The starting design is a nanobody that rests its CDR2 and CDR3 loops against an autophagy-related protein from flowering plants. Nobody has measured binding here: every structure and outcome is a computed prediction.

Target: MAKSYFKQENDLEKRKAEAARIREKYTDRIPVIVEKAENSDIPSIDKKKYLVPADLTVGQFVYVIRKRIKLSPEKAIFIFVDNVLPPTGAIMSAIYEEKKDEDGFLYVSYSGENTFGW

Starting nanobody: EVQLVESGGGLVQAGGSLRLFCAASGFTFSNYVMAWLRQAPGKRREWVAYIETSGFTDYADSVRDRFTISRDNAKNTVSLQMNSLKPEDTAIYFCAADWSGYARYPGDVARFDHWGQGTQVTVSS

Predicted starting complex, target first:
């Protein structure tokens, strides 16, 4: 099982309860956990928990991550869901409904490489 | 009791500068995202800037490069330095706080837990 610091720090019932509460409070947002892929030297992100507008595209979300890690414009960044690179035009809420964890969060990792954990 | 108290508003000529302050009490300030919003007469309230607990900042396009938000967690204050002021910046400015613990998409101001009463900024031509 891929390691997630958020899952290590919080048991499943706690994570389920939080995701349910967030979805009820913010009905047009999805809760996303963002963590750096272990073998990447890309800068670490300052916050792992995100409320993402339901209609945001993958490409738009990558831009948000880029801004938060202050990545130089010439450096590449890729995001992964279930170790797969989603299309940049895909809608984050569609990915959420298909790929959300049993706890109700969508887990996203980022890397400077376009091949997750390989 | 939660309180957010704005100060520093006033009348200034176009091209001038003002610094707004917000003093917070009644909550653990370092756990809150802080923001400034504004409302001009006859307009809906709009986002100006926010600063997260990590120090991450973002700004509305209309004020980017002219306004700077900062926070002092030791003094429980947030401030807004406003430079190169324009008549279009005339508004009541509100300090707001949200504890959600989640990073927000820039410009997402749908909900804040606490609000100040506002301070008037008037920019004359």
């Amino acid at each position: 099982m891929a390691k997630s610091y958020f899952k290590q720090e919080n048991d499943l019932e706690k994570r389920k309860a939080e995701a349910a509460r967030i979805r009820e409070k913010y009905t047009d947002r999805i809760p996303v956990i963002v963590e750096k892929a272990e073998n990447s030297d890309i800068p670490s992100i300052d916050k792992k928990k995100y409320l993402v507008p339901a209609d945001l595209t993958v490409g738009q979300f990558v831009y948000v991550i880029r801004k938060r890690i202050k990545l130089s414009p010439e450096k590449a960044i890729f995001i992964f869901v279930d170790n797969v690179l989603p299309p940049t035009g895909a809608i984050m809420s569609a990915i959420y409904e298909e790929k959300k964890d049993e706890d109700g969060f969508l887990y996203v990792s980022y890397s400077g490489e376009n091949t997750f954990g390989w | 009791e939660v309180q957010l108290v704005e100060s520093g508003g006033g009348l200034v000529q176009a091209g001038g500068s003002l610094r707004l302050f917000c003093a917070a009490s009644g909550f653990t300030f370092s756990n809150y995202v802080m923001a400034w919003l504004r409302q001009a007469p006859g307009k809906r309230r709009e986002w100006v800037a926010y600063i997260e607990t990590s120090g991450f900042t973002d700004y509305a396009d209309s004020v980017r490069d002219r306004f700077t938000i900062s926070r002092d967690n030791a003094k429980n204050t947030v401030s807004l330095q406003m430079n190169s002021l324009k008549p279009e910046d005339t508004a009541i400015y509100f300090c707001a706080a949200d504890w959600s613990g989640y990073a927000r998409y820039p410009g997402d101001v749908a909900r804040f837990d606490h609000w100040g009463q506002g301070t008037q900024v008037t920019v004359s031509s």

Numbering runs sequentially along each chain, not by an antibody scheme. CDR3 pairs with the target strand around Lys49 and Leu51, while CDR2 faces target Asp46, Lys67 and Arg68. Each round makes swaps in the working design, the best nanobody so far.

Round 1 tries Y102W, A103P and R111L. Tyr102 hydrogen-bonds to target Glu18 amid Ile22, Lys49, Tyr50, Leu51 and Phe105. The nanobody's Ala103 pairs backbones with target Lys49 and Leu51, and its Arg111 rests on target Tyr26. Would ordering this variant give a better binder?

Prediction: No, a far worse one, with no reliable placement on the target. Proline lacks the backbone NH used in strand pairing, a plausible cause, though the swaps cannot be separated.

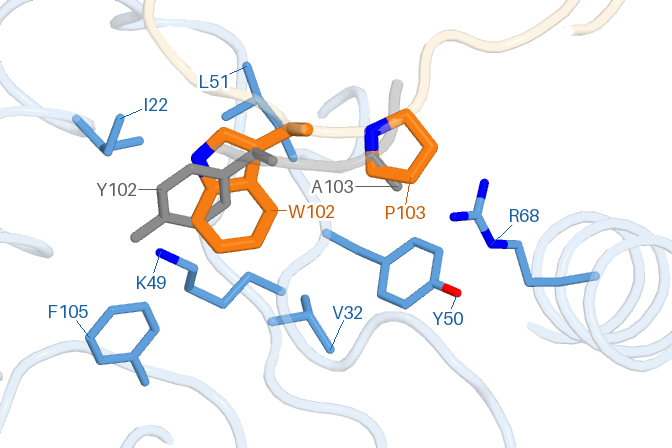
Y102W and A103P near target Ile22, Lys49 and Leu51, with old side chains gray, new ones orange and target residues blue. These views use one predicted model apiece and draw its polar contacts as dashes; the text follows the consensus of the predictions, so the two can differ.

Round 2 pairs Y105W with P106A. Tyr105 lies against target Pro53, Leu56 and Val64, while Pro106 grazes target Val64 and Lys67. Is this likely to strengthen binding?

Prediction: No, it probably weakens it greatly. The pose is uncertain. Tryptophan may be too bulky here, and losing proline may loosen the loop.

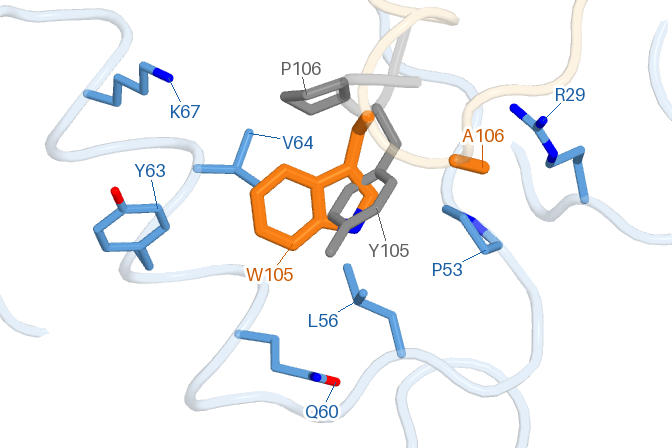
Y105W and P106A beside target Pro53, Leu56 and Val64.

Round 3 combines D98S, G101S and Y102N. Asp98 skims target Tyr26, Gly101 skims target Lys47 and Lys49, and Tyr102 occupies the target's Ile22 pocket. Does this strengthen or weaken the complex?

Prediction: It weakens it sharply. No dependable contacts emerge, but small, polar asparagine probably cannot replace a ring among hydrophobic neighbors.

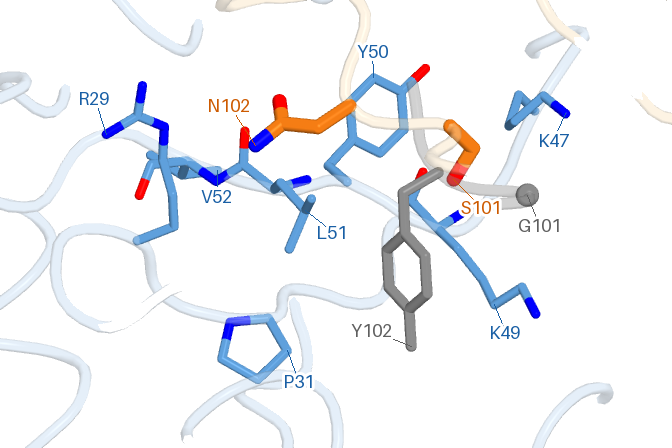
Y102N and G101S laid onto the earlier pose, with target Lys49, Tyr50 and Leu51.

Round 4 brings D58Y and A103D. Asp58 forms a salt bridge with target Lys67, and Ala103 leans on target Tyr50. Better, worse or a tie?

Prediction: Far worse, without a trustworthy pose. Losing the salt bridge or pressing a charge against the target strand could each be responsible.

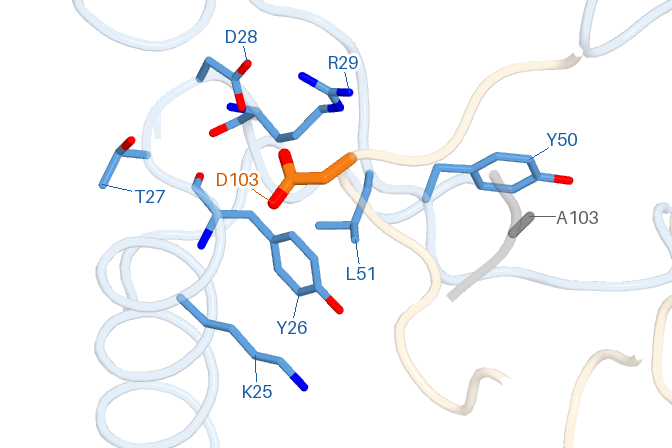
A103D on the earlier pose, near target Arg29, Tyr50 and Leu51.

Round 5 makes G101Q and Y102R, changing the glycine beside target Lys49 and the tyrosine bonded to target Glu18. Would ordering this pair give a better binder?

Prediction: No, a much worse one. Its position is unresolved. Arginine could in principle pair with the glutamate, but probably suits the surrounding hydrophobic pocket poorly.

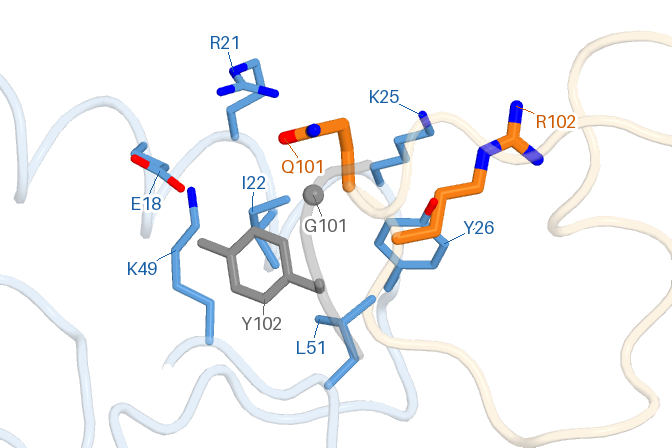
Y102R and G101Q on the earlier pose, with target Glu18, Ile22 and Lys49.

Round 6 applies G101S, Y102E and A103Y to the stretch that follows target Lys49, Tyr50 and Leu51. Is stronger binding likely?

Prediction: No, it is probably far weaker. With no settled pose, the suspects are a charge in the pocket and a bulky ring crowding the paired backbones.

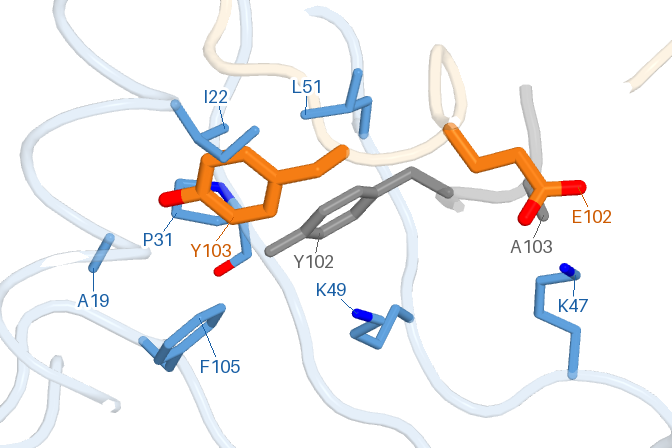
Y102E and A103Y on the earlier pose, among target Ile22, Leu51 and Phe105.

Round 7 introduces E52K, Y105R and D113K. Glu52 bridges to target Arg68, Tyr105 covers the target's Leu56 patch, and Asp113 bridges to target Lys25. Does the complex get stronger or weaker?

Prediction: Much weaker, and the nanobody cannot be placed reliably. Both charge reversals would be expected to turn attraction into repulsion.

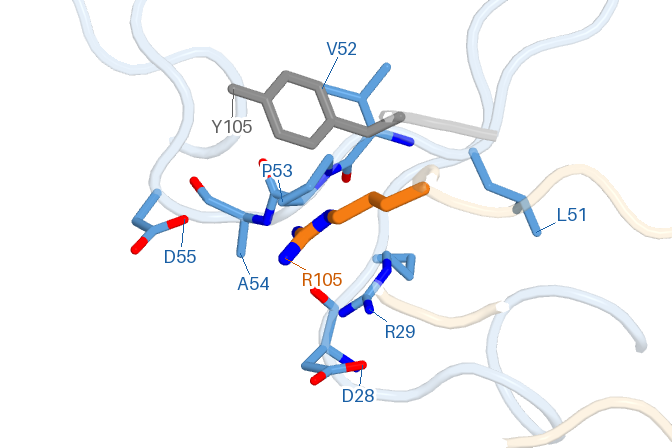
Y105R on the earlier pose, near target Arg29, Val52 and Pro53.

Round 8 tests D58E and G101I. Asp58 pairs with target Lys67, and Gly101 brushes target Lys47 and Lys49. Which tag fits: better, worse or tie?

Prediction: Worse. The pose is uncertain, so contacts cannot tell us whether the longer acid or the branched isoleucine is responsible.

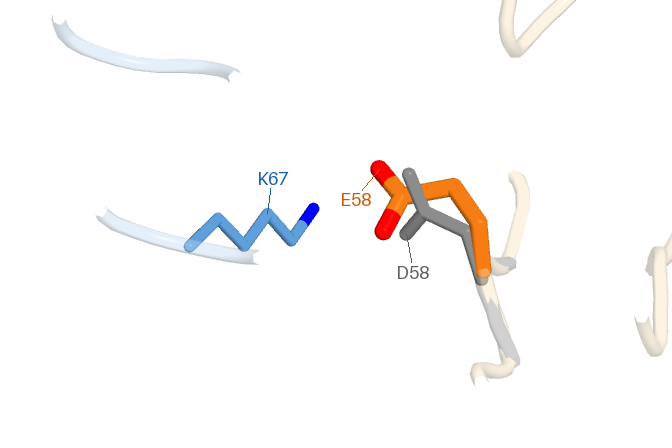
D58E on the earlier pose, with target Lys67.

Round 9 joins E52Q and S100F. Glu52 pairs with target Arg68 but sits near the target's like-charged Asp46, and Ser100 just reaches target Tyr26. Would this be a better binder to order?

Prediction: No, a far worse one, lacking a clear pose. Neutral glutamine gives up the salt bridge, and phenylalanine may not fit.

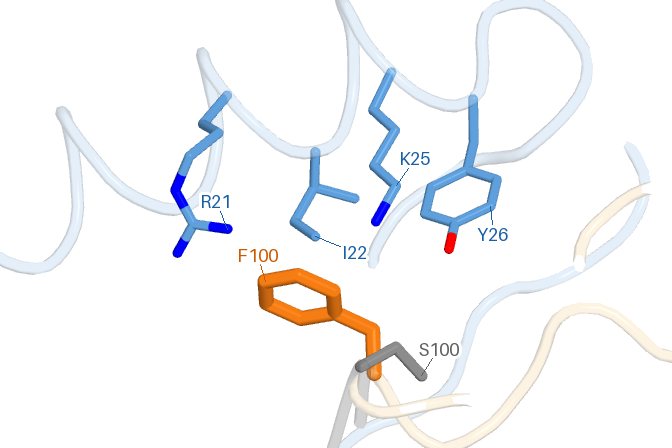
S100F on the earlier pose, beside target Lys25 and Tyr26.

Round 10 changes CDR2 with E52W, F56Q and D58E. Phe56 lies across target Lys67 and Arg68, the residues the two acids pair with. Is this likely to tighten binding?

Prediction: No, it probably weakens it severely. No reliable arrangement appears, perhaps because a salt bridge and aromatic packing go at once.

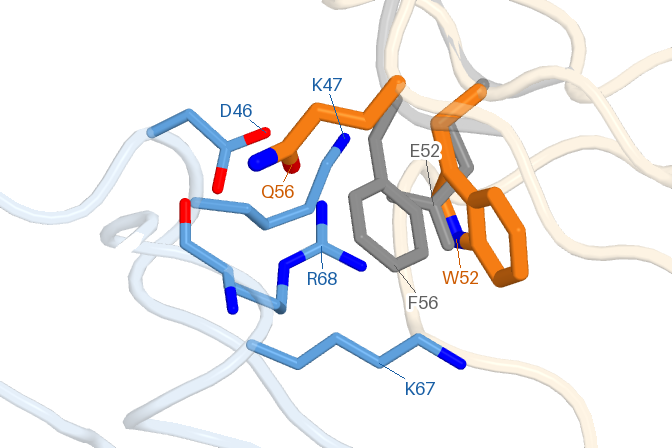
E52W and F56Q on the earlier pose, with target Asp46, Lys67 and Arg68.

Round 11 uses Y105N and P106Q. Tyr105 covers target Pro53, Leu56 and Val64, with the nanobody's Pro106 at the patch's edge. Does this strengthen or weaken the complex?

Prediction: It weakens it. The placement is doubtful, and two polar amides seem a poor match for a hydrophobic surface.

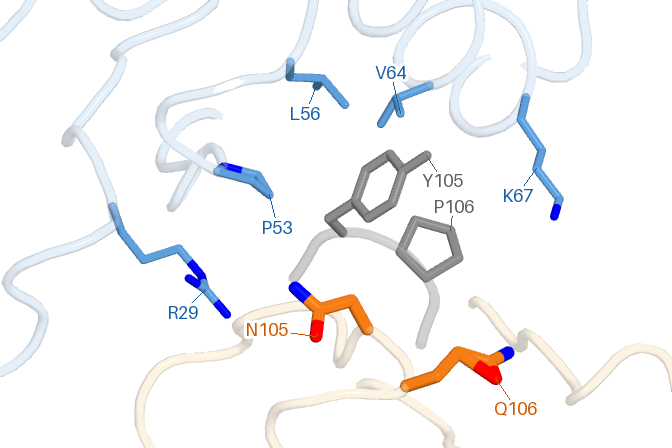
Y105N and P106Q on the earlier pose, near target Pro53, Leu56 and Val64.

Round 12, still built on the starting design, makes E52D and T53S. Glu52 lies near target Asp46 and Arg68, and Thr53 lightly touches target Lys47. Better, worse or a tie?

Prediction: Better, so both swaps enter the working design. Asp52 keeps the bridge to target Arg68 without the close approach to Asp46. Ser53 hydrogen-bonds to target Lys47, and the nanobody's Ser54 gains a hydrogen bond to target Arg68. The shorter acid may preserve attraction while easing repulsion, though either swap could supply the gain.

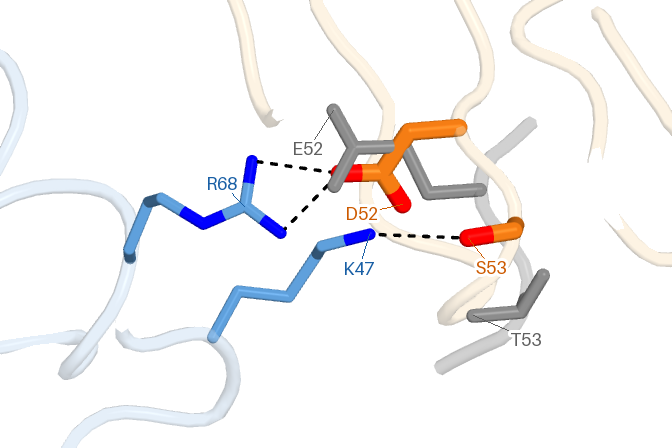
E52D and T53S with target Lys47 and Arg68.

Round 13 tries S53F and F56L. Ser53 bonds to target Lys47, and Phe56 rests on target Lys67 and Arg68. Would ordering this improve on the working design?

Prediction: No, it is a far worse binder, with no dependable pose. Phenylalanine cannot make serine's side-chain hydrogen bond, and leucine may cover the long basic side chains less well than a ring.

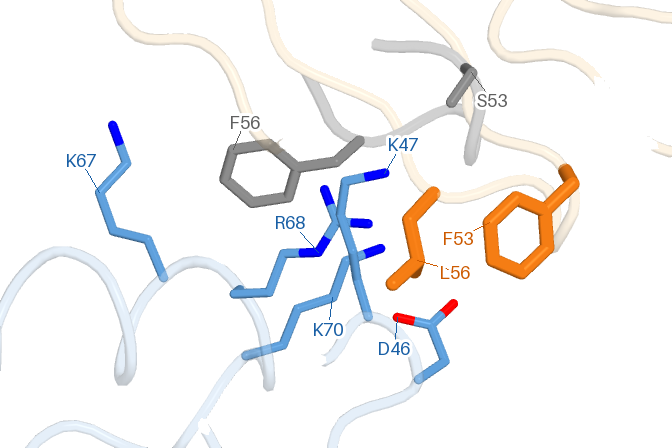
F56L and S53F near target Lys47, Lys67 and Arg68.

Round 14 pairs W99D with R111A. Trp99 only grazes target Lys25, while Arg111 leans on target Tyr26. Is this likely to strengthen binding?

Prediction: Yes, likely by a wide margin, and both swaps carry forward. Asp99 forms a salt bridge with target Lys25, and Ala111 still meets target Tyr26. Elsewhere, Arg104 settles against target Leu51 and Asp113 hydrogen-bonds to target Tyr26, while Gly101 loses a backbone hydrogen bond to target Lys47. Both swaps make CDR3 more negative, which plausibly suits a surface bearing Lys25 and Arg29.

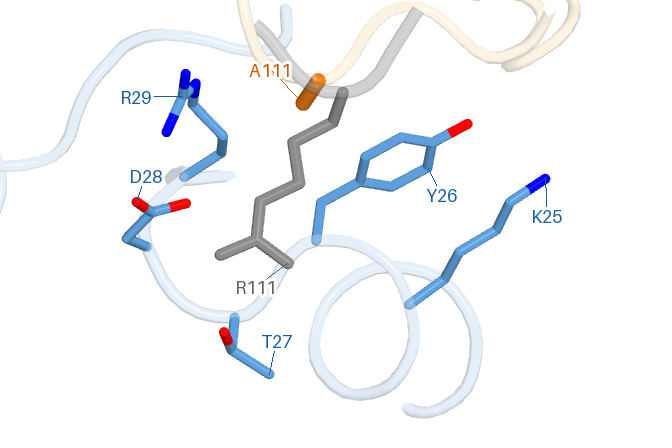
R111A beside target Lys25, Tyr26 and Arg29.

Round 15 makes Y102F and Y105W. Tyr102 fills the pocket by target Glu18 and Ile22, and Tyr105 touches target Pro53, Leu56, Gln60 and Val64. Does this strengthen or weaken the complex?

Prediction: It weakens it greatly, and the pose changes. The rings trade sites, with Trp105 in the target's Ile22 pocket and Phe102 on its Leu56 patch. The pocket may attract the larger ring at the expense of the rest of the interface.

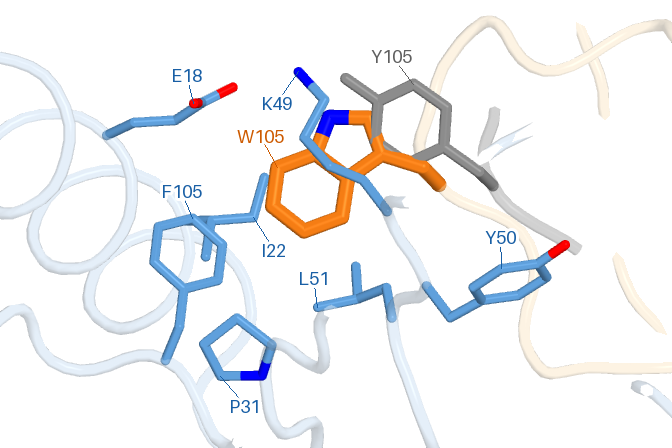
Y105W with the old binder laid onto the new pose, among target Glu18, Ile22, Leu51 and Phe105.

Round 16 combines D99E and R104W. Asp99 bridges to target Lys25, and Arg104 contacts target Leu51 near the target's like-charged Arg29. Is the variant better, worse or tied?

Prediction: Far worse. In a different pose, Glu99 merely brushes target Lys67, and Trp104 skims target Lys47 and Leu51. The lost salt bridge may contribute, but the contacts do not reveal which swap moves the nanobody.

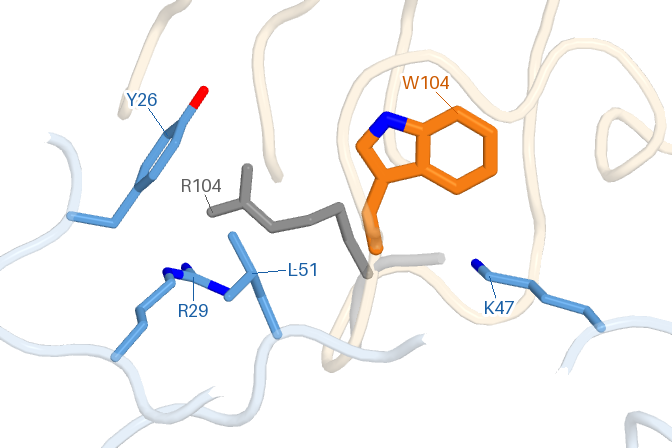
R104W with target Arg29, Lys47 and Leu51.

Round 17 brings G101K, Y105I and A111Y. Gly101 grazes target Lys49, Tyr105 covers the target's Leu56 patch, and Ala111 touches target Tyr26. Would ordering this give a better binder?

Prediction: Yes, a better one, and all three swaps stay. Ile105 nestles among target Val52, Pro53, Leu56, Phe61 and Val64. Tyr111 lies against target Tyr26, Asp28 and Arg29 and hydrogen-bonds to Thr27 and Asp28. Lys101 hardly reaches target Lys47 and Lys49, and Asp113 loses its hydrogen bond to target Tyr26. A snugger aliphatic fit and tyrosine's added reach are both plausible contributors.

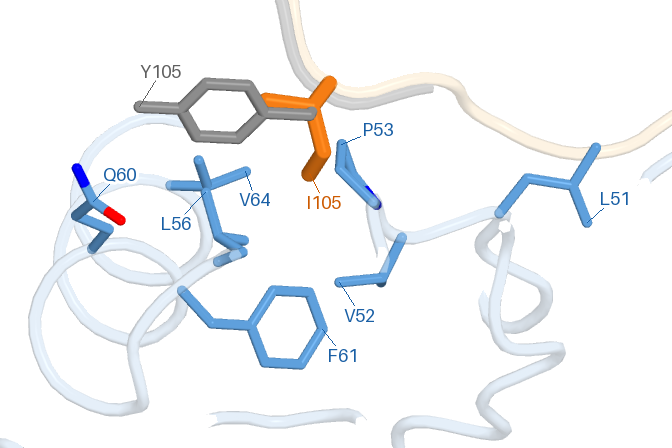
Y105I among target Val52, Pro53, Leu56, Phe61 and Val64.

The best design overall carries E52D, T53S, W99D, G101K, Y105I and R111Y, and is predicted to bind far better than the start.

Final nanobody: EVQLVESGGGLVQAGGSLRLFCAASGFTFSNYVMAWLRQAPGKRREWVAYIDSSGFTDYADSVRDRFTISRDNAKNTVSLQMNSLKPEDTAIYFCAADDSKYARIPGDVAYFDHWGQGTQVTVSS

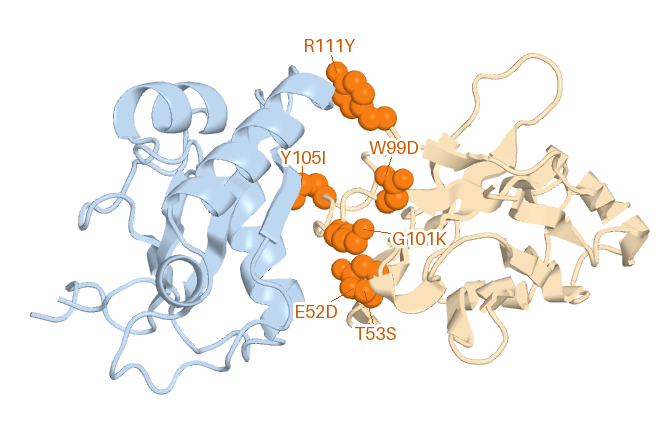
The final complex, target pale blue and nanobody pale orange, with side chains that differ from the start as orange spheres.

What does this target want? The predictions favor a CDR3 with Tyr102 in the pocket by target Glu18 and Ile22, a small Ala103 pairing with the target strand, and a compact hydrophobe such as Ile105 on the target's Leu56 patch. Around that core, they favor acids facing the target's basic residues: Asp52 to Arg68, Asp58 to Lys67, Asp99 and Asp113 to Lys25, and Asp108 to Arg29. The nanobody's Phe56 and Tyr111 add aromatic packing, while its Ser53 and Ser54 supply hydrogen bonds.

Because every round bundles swaps, the warnings are inferences. The predictions argue against replacing the nanobody's Tyr102, Ala103 or Phe56, removing its negative charge at position 52, or putting tryptophan, arginine or asparagine at position 105.